User: What is the target, and where does the antibody sit on it?

Target: MDCPPAPKPFTDKCIQMHIESLQPMLVEDSSHLTVLDCTTGRLVLKVLDIQGRVAKTVVTSMEEGNQRIALNMSDLRSGVYVLNAFFRDSFIKSFRFTKQ

Starting antibody Fv: VH: EVKLEESGGGLVQPGGSMKLSCAASGFNFGFFPMDWVRQSPEKGLEWVAEIKAKPENFATNYAESVKGRFTISRDDSRSVVYLQMNNLKPEDTGIYYCTGVFSMYWGQGTTLTVSS VL: DIVLTQSPASLAVSLGQRATISCRASESVLVGGLTFMNWFQQKAGQPPKFLIYAASLLASGVPARFSGSGSGTDFSLIIHPVEEDDTAVYFCQQDKGVPHTFGGGTKLEIK

Backbone model:
Amino acid sequence: MDCPPAPKPFTDKCIQMHIESLQPMLVEDSSHLTVLDCTTGRLVLKVLDIQGRVAKTVVTSMEEGNQRIALNMSDLRSGVYVLNAFFRDSFIKSFRFTKQ
Amino acid sequence: EVKLEESGGGLVQPGGSMKLSCAASGFNFGFFPMDWVRQSPEKGLEWVAEIKAKPENFATNYAESVKGRFTISRDDSRSVVYLQMNNLKPEDTGIYYCTGVFSMYWGQGTTLTVSS
Amino acid sequence: DIVLTQSPASLAVSLGQRATISCRASESVLVGGLTFMNWFQQKAGQPPKFLIYAASLLASGVPARFSGSGSGTDFSLIIHPVEEDDTAVYFCQQDKGVPHTFGGGTKLEIK
């Protein structure tokens, strides 16, 4: 749950960032991460190979709003990978992709 | 070398229970979903259950034919996945495989026979 | 549920010739440019062995005489040239979503 439930009368809505997509999922050299409703903060992307070893880490500072983050994957060997995204040290989402 | 090794199969009467285990090694088990897949002559290969990794809060999914009767779980400190099977039926008979990392790794299977 | 229909159910091919195995999905298995179609080989008494992922990419250690093709809903596994060791049952599988589903299998025999 990205926002806590509101157990008492709250009038303020929780604005919650989320990661909409990693496209393309079949990657030649690069892909893009689409991030919506973001606030300022640190985004960490850990790319894991099929043995769970970290193949690369991408760290970027996010701005408010919607952003599309270009990801260079040209240094990865062909295979299946998992991208784990963390914002302000909290896990947000995991994406499977295949590097050609 | 990645290794998945199932255990716990055997003969059980209809209505009975059985718990399967799958020991994993050779990869960072805690980052990947794990599944159970079964095989029988009548139905071929049939996906049974999935448990997500810790980043996805260990979320589970079940085949409709086993929902409410089977429970998948995992112990990441021991790199083991389990399948608790209750209210077993003859149609649950088959070879049960543990699979990992998007079906890339398979164990040798353990046989469950549900018969009077 | 995505139904996978394999054809033929069995196939006998002469040593050195081409074997073609078809798999049809009841709906597209494409998401984000990635095709969630895999192929497995199962020899008698063994678990399935991962052969091909993303419709056409060879798993590690798989000989180049195996190839996969297709897009949308129609997929093929091609073995050329066929060798004695290829006697097995072959399955397609989709992992686009749950339930993950398998084709009914195709038994390949060498004449």

Expert: The target is a secretion system C-terminal sorting domain-containing protein from Bacteroidota. The site spans strand residues, including L48, V80, V82, F91, R96 and T98, and loop residues, including P24 to L26 and I50 to R53. Numbering is sequential along each chain, not a standard antibody scheme. All structures and outcomes here are computed, and none is confirmed by experiment.

User: Call the best design so far the reference. Does the replacement of heavy-chain F102 with arginine, F102R, compromise binding relative to it?

Expert: Yes, severely, according to the prediction. F102, in CDR-H3, rests against the target's V80, V82 and R96. With arginine there, no reliable binding arrangement emerges. A positive charge probably suits neither the two greasy valines nor the neighboring arginine.

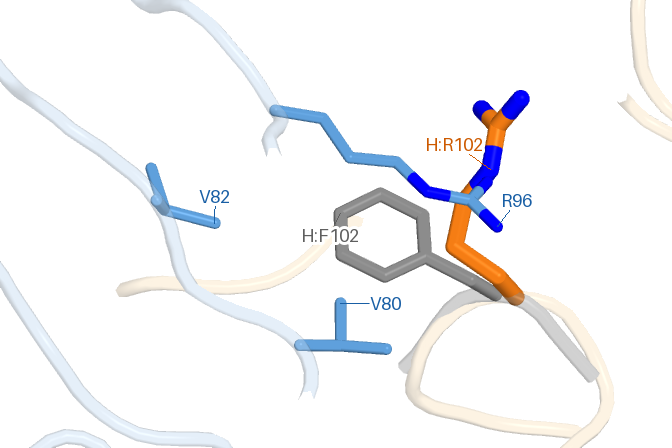
Heavy-chain F102R laid onto the reference's pose near target V80, V82 and R96, with the old side chain gray, the new one orange and target residues blue. Only one of the repeated predictions is pictured each time, with dashes for its possible hydrogen bonds; only those that persist from model to model count as bonds in the text.

User: How would you classify light-chain Y53S: enhancing, neutral or detrimental?

Expert: Detrimental to predicted affinity. This framework tyrosine covers the target's G79, V80 and T98, whereas serine only grazes V80. Heavy-chain F32 also loses contact with target Q51. Serine keeps a hydroxyl but seems too short to fill in for the ring.

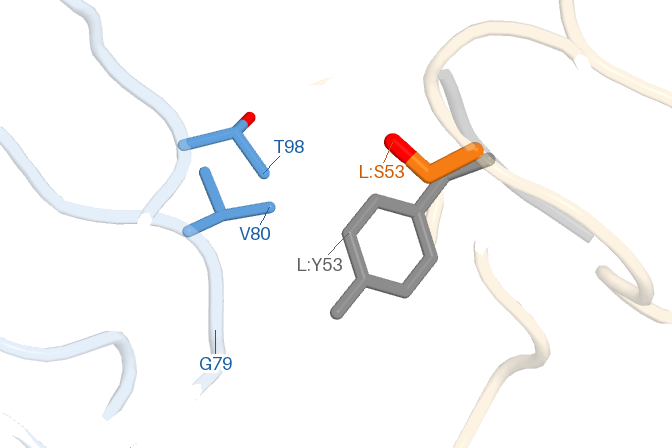
Light-chain Y53S with target G79, V80 and T98.

User: Would swapping the reference for the light-chain G33V variant improve our hit?

Expert: No, it is a major predicted setback. G33, in CDR-L1, only brushes the target's L26, yet the valine variant has no dependable pose. So small a contact doesn't explain this. Valine branches right beside the backbone and may distort the loop.

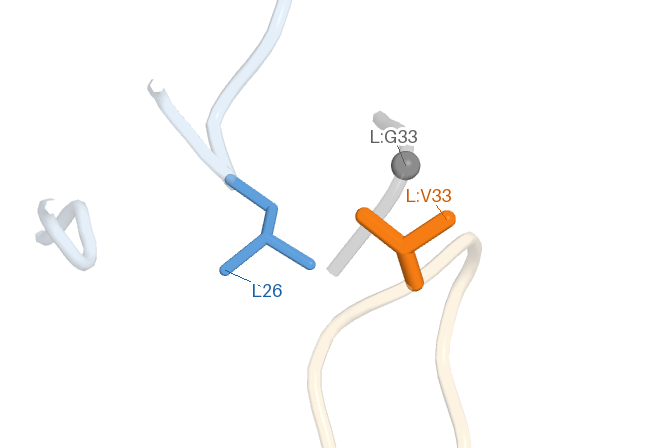
Light-chain G33V with target L26.

User: Would light-chain L34I disrupt binding?

Expert: Yes, modelled binding is badly disrupted. L34 nestles among the target's M25, L26 and T98, and with isoleucine the antibody cannot be placed with confidence. The two side chains are alike in size and greasiness, so isoleucine's earlier branch point is the likely problem.

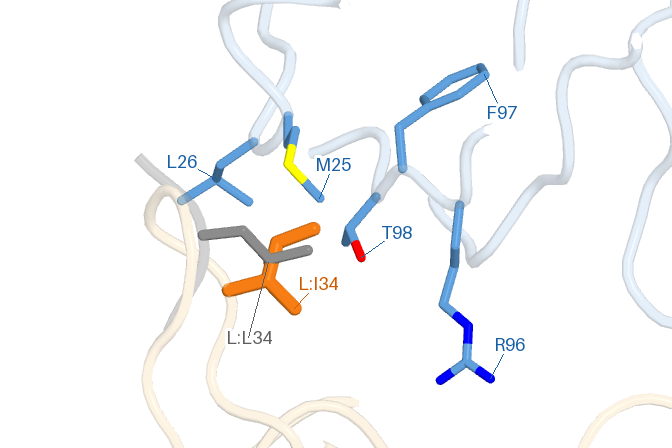
Light-chain L34I with target M25, L26, R96, F97 and T98.

User: Is the heavy-chain F32R variant an improvement over the reference?

Expert: No, it is predicted to be a long step backward. F32, in CDR-H1, lies against the target's I50, Q51, G52 and V82. The arginine variant yields no trustworthy complex, plausibly because a flexible, charged chain substitutes poorly for a flat ring on this largely nonpolar surface.

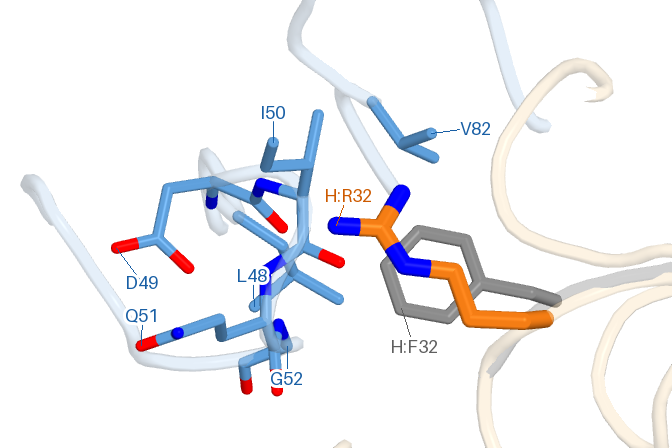
Heavy-chain F32R laid onto the reference's pose, with target L48 to G52 and V82.

User: Does light-chain D95W compromise binding?

Expert: Yes, the computed loss is large. D95, in CDR-L3, forms a salt bridge with the target's R96, and the tryptophan variant has no convincing pose. It both removes the negative charge and adds bulk, and either could be responsible.

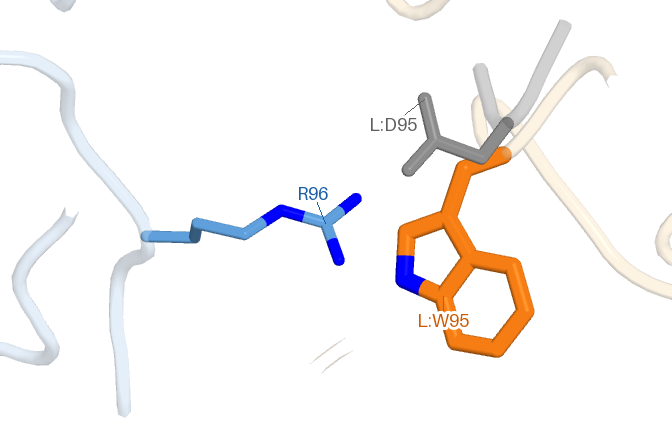
Light-chain D95W with target R96.

User: Is light-chain F36W enhancing, neutral or detrimental?

Expert: Strongly detrimental in the prediction. F36, in CDR-L1, sits against the target's M25 and R96. Tryptophan is also aromatic, but leaves the docking uncertain, which suggests that this space cannot take a larger ring system.

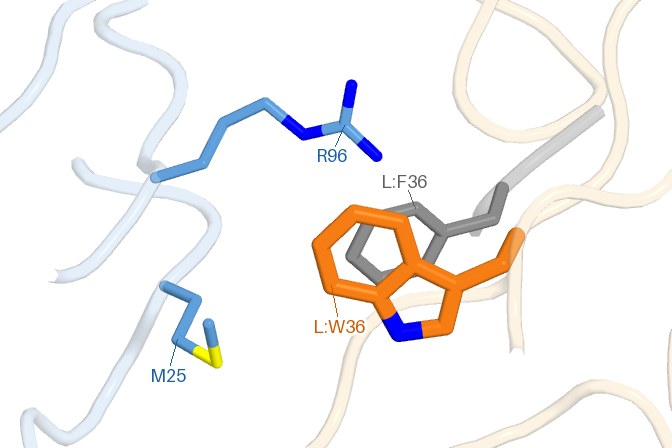
Light-chain F36W with target M25 and R96.

User: Would switching to the light-chain Y53D variant improve our hit?

Expert: No, it is an expected setback. Aspartate gains a salt bridge to the target's R96 and a hydrogen bond to T98, while heavy-chain E56 picks up target F91 and S94. However, the tyrosine's packing on target G79 and V80 disappears, light-chain L34 loses target T98, and light-chain F36 loses target R96. The new contacts apparently cannot repay the lost packing.

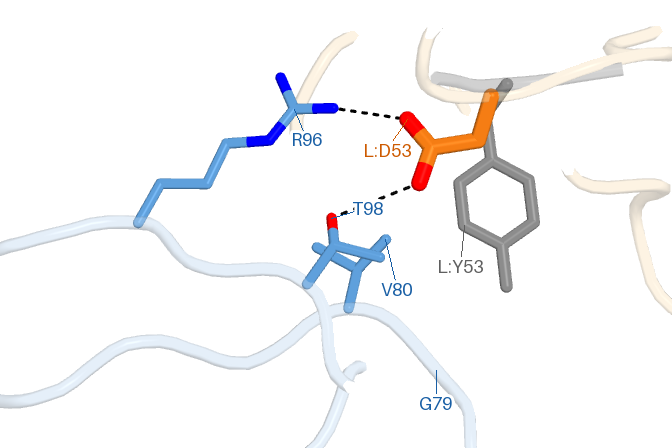
Light-chain Y53D with target G79, V80, R96 and T98.

User: Would light-chain G32N disrupt binding?

Expert: No, it enhances predicted binding. G32, in CDR-L1, makes a backbone-to-backbone hydrogen bond with the target's M25. Asparagine preserves that bond and adds packing against target Q23 and M25. It often tolerates backbone shapes typical of glycine, so it may add contact without upsetting the loop. This variant becomes the reference.

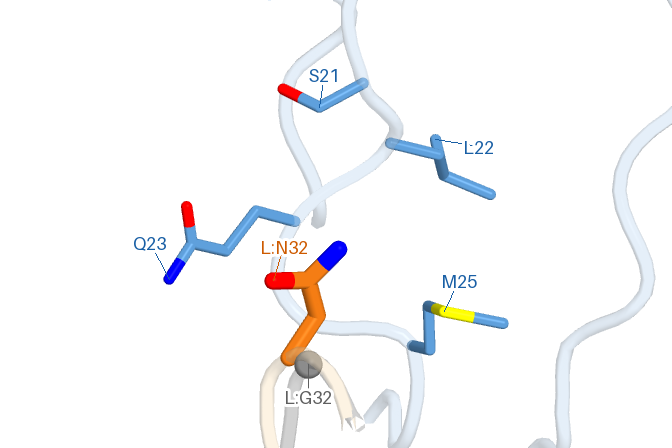
Light-chain G32N with target S21, L22, Q23 and M25.

User: Is the heavy-chain M104I variant an improvement on that reference?

Expert: Yes, a predicted improvement. In the current reference, this CDR-H3 methionine touches the target's I50 and V80, and isoleucine does the same. The gains lie elsewhere: heavy-chain Y105 now leans on target I50 and hydrogen-bonds to its backbone, and heavy-chain N28 recovers a hydrogen bond to the backbone of target G52. The stiffer side chain may settle its surroundings. M104I is carried forward alongside light-chain G32N.

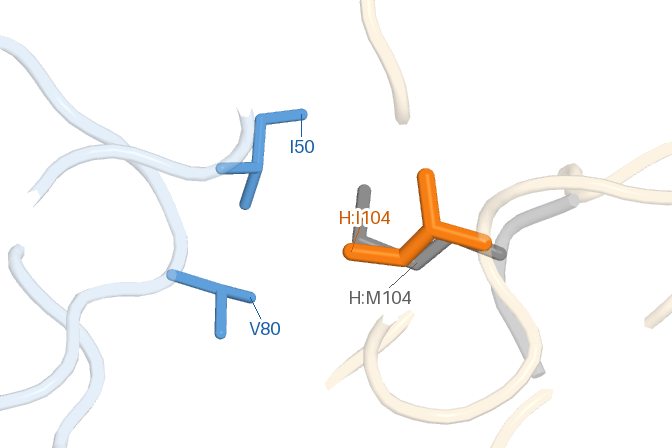
Heavy-chain M104I with target I50 and V80.

User: Does heavy-chain F102Y compromise binding?

Expert: No, it roughly matches the reference in the prediction. Tyrosine meets the target's V80, V82 and R96 just as phenylalanine does. The ring appears to do the work, with the hydroxyl adding no evident benefit. The reference keeps F102.

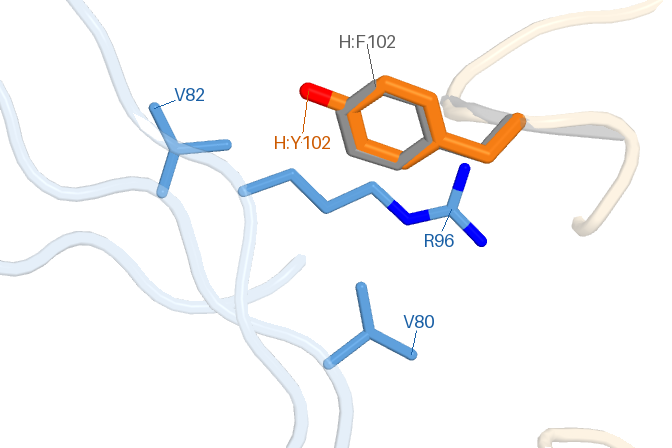
Heavy-chain F102Y with target V80, V82 and R96.

User: How would you classify heavy-chain P55L?

Expert: Enhancing, as modelled. Proline, in CDR-H2, reaches only the target's F91. Leucine extends across target N84, F86 and F91, and heavy-chain E56 also comes against F91. A longer nonpolar side chain seems well suited to these two aromatic rings, though removing proline may also free the loop. P55L joins the reference.

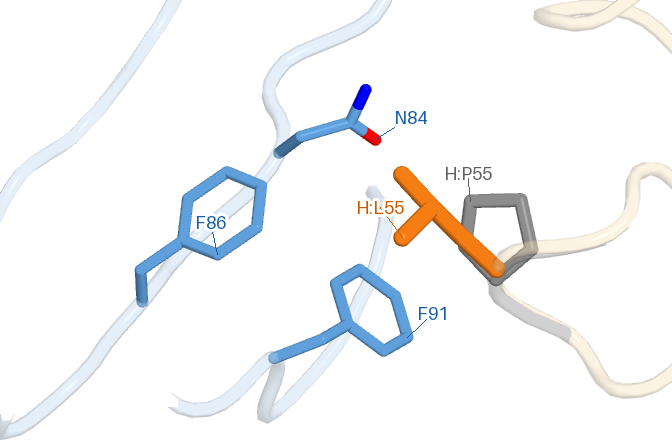
Heavy-chain P55L with target N84, F86 and F91.

User: Would swapping the reference for the heavy-chain F102S variant improve our hit?

Expert: No, the predicted setback is large. Serine touches and hydrogen-bonds to the target's R96, and light-chain N32 gains a hydrogen bond to the backbone of target L22. But the phenylalanine's contacts with target V80 and V82 are gone. Together with the arginine and tyrosine results, this suggests the position needs a ring covering those valines.

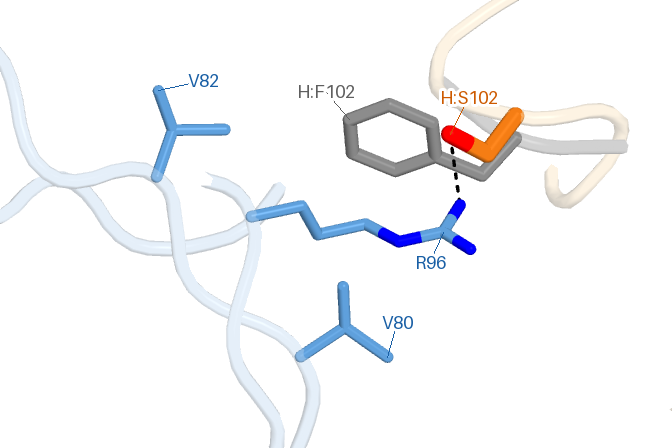
Heavy-chain F102S with target V80, V82 and R96.

User: Would heavy-chain F31N disrupt binding?

Expert: No, predicted binding looks undisturbed. Both phenylalanine and asparagine at this CDR-H1 position contact the target's L48, so an aromatic ring seems dispensable here. With no clear gain, the reference retains F31.

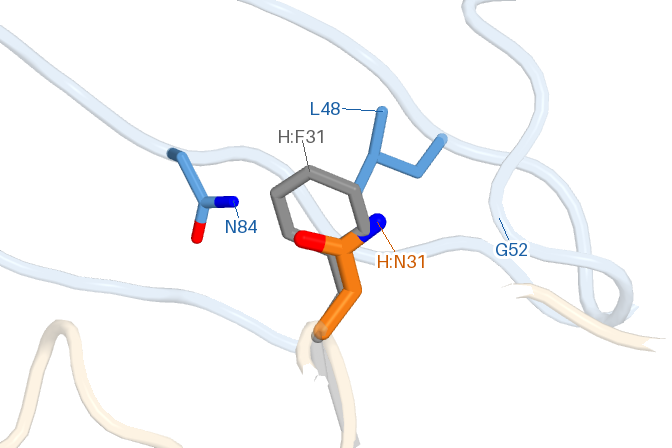
Heavy-chain F31N with target L48, G52 and N84.

User: Is the light-chain Y53K variant an improvement?

Expert: No, it is a big step backward in the prediction. Lysine keeps the target's V80 but gives up G79 and T98, and brings a positive charge close to R96. Light-chain L34 also loses target T98. Like serine and aspartate, lysine lacks the ring's broad coverage, and repulsion probably adds to the cost.

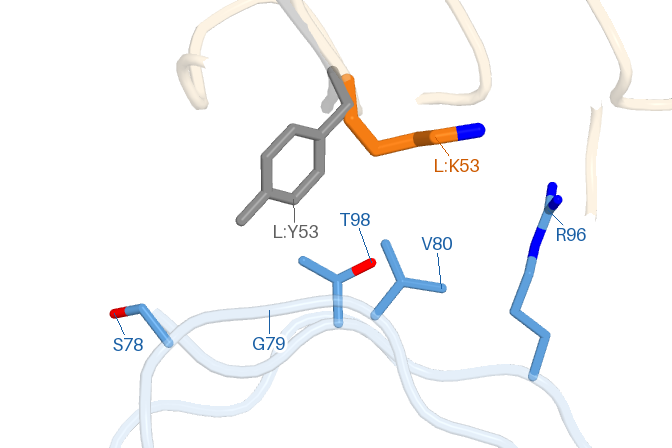
Light-chain Y53K with target S78, G79, V80, R96 and T98.

User: Does light-chain V31E compromise binding?

Expert: No, computed binding is about level. Valine and glutamate alike only skim the target's M25, consistent with a peripheral position in CDR-L1. Light-chain N32 gains contact with target P24 and a hydrogen bond to the backbone of L22, but without a clear benefit. The reference is unchanged.

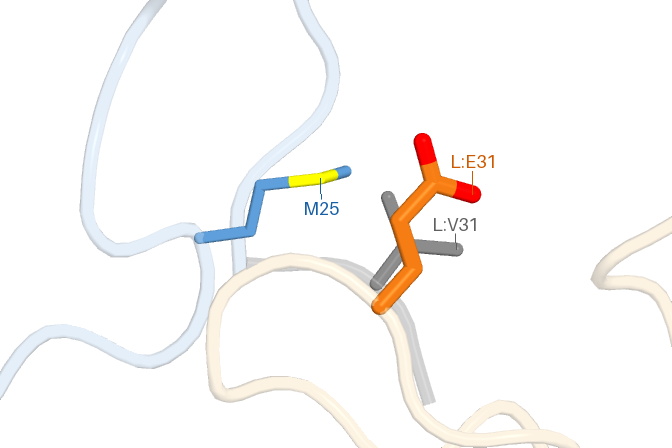
Light-chain V31E with target M25.

User: Is light-chain L34R enhancing, neutral or detrimental?

Expert: Detrimental to expected affinity. Arginine retains leucine's packing on the target's M25 and L26 and trades the packing on T98 for a hydrogen bond. It also approaches target R96, where like charges probably repel. Given the isoleucine result, this position seems sensitive to both shape and charge.

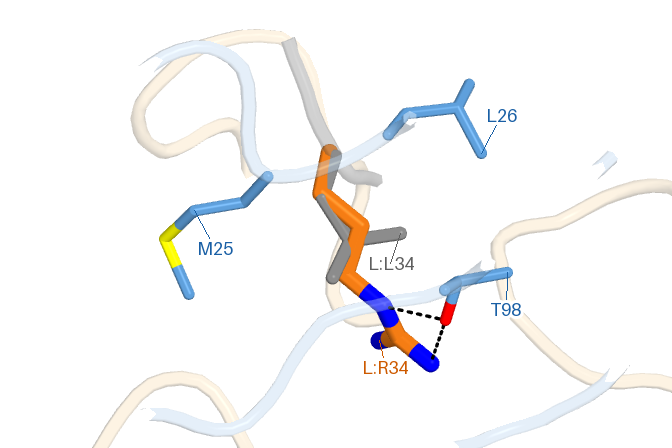
Light-chain L34R with target M25, L26 and T98.

User: Would switching to the light-chain G33E variant improve our hit?

Expert: No, it is predicted to be a lateral change, so G33 stays. Glycine's faint contact with the target's L26 gives way to glutamate resting on P24. A side chain can therefore fit here, which supports branching as valine's problem, although that variant comes from an earlier reference.

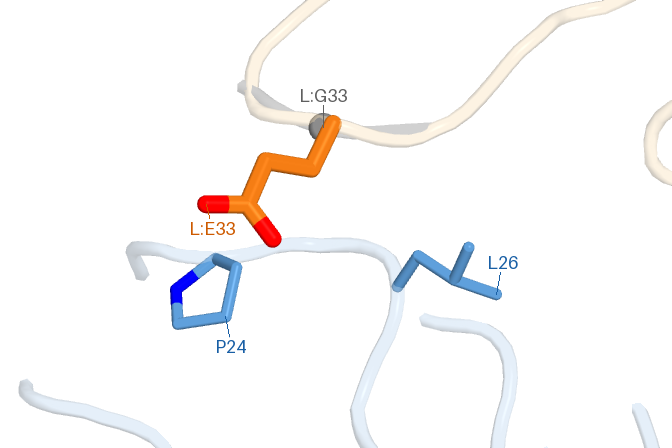
Light-chain G33E with target P24 and L26.

User: Which design comes out best overall?

Expert: The one combining light-chain G32N with heavy-chain M104I and P55L. Its predicted binding is far better than the starting design's, and its interface is modelled with confidence.

Final design: VH: EVKLEESGGGLVQPGGSMKLSCAASGFNFGFFPMDWVRQSPEKGLEWVAEIKAKLENFATNYAESVKGRFTISRDDSRSVVYLQMNNLKPEDTGIYYCTGVFSIYWGQGTTLTVSS VL: DIVLTQSPASLAVSLGQRATISCRASESVLVNGLTFMNWFQQKAGQPPKFLIYAASLLASGVPARFSGSGSGTDFSLIIHPVEEDDTAVYFCQQDKGVPHTFGGGTKLEIK

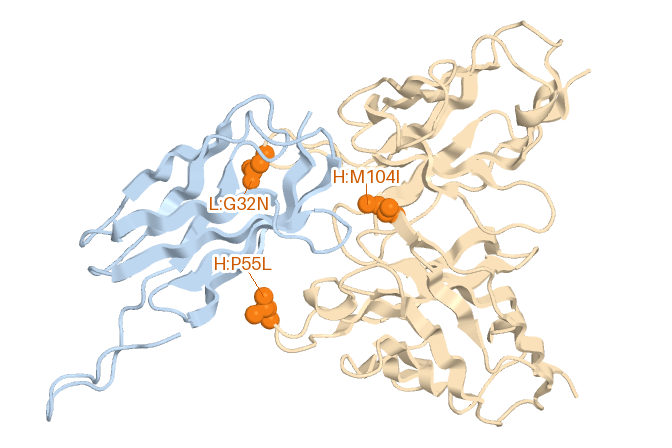
The whole final complex, with the target pale blue, the binder pale orange and side chains that differ from the start as orange spheres.

User: What does this target want from a binder?

Expert: The predictions favor aromatic rings over the target's I50, V80 and V82: phenylalanine at heavy-chain 32, phenylalanine or tyrosine at heavy-chain 102, and tyrosine at light-chain 53. Near target M25 and R96, they favor leucine at light-chain 34, phenylalanine at light-chain 36, and aspartate at light-chain 95 for the salt bridge.

Around that core, they prefer asparagine at light-chain 32, isoleucine at heavy-chain 104, and leucine at heavy-chain 55 against target F86 and F91. Position 31 in each chain tolerates the polar replacement tried.

They argue against positive charge near target R96, branching beside the backbone at light-chain 33 and 34, and tryptophan at light-chain 36 or 95. They also disfavor trading a well-packed core ring for a small polar side chain, even one that gains a hydrogen bond or salt bridge.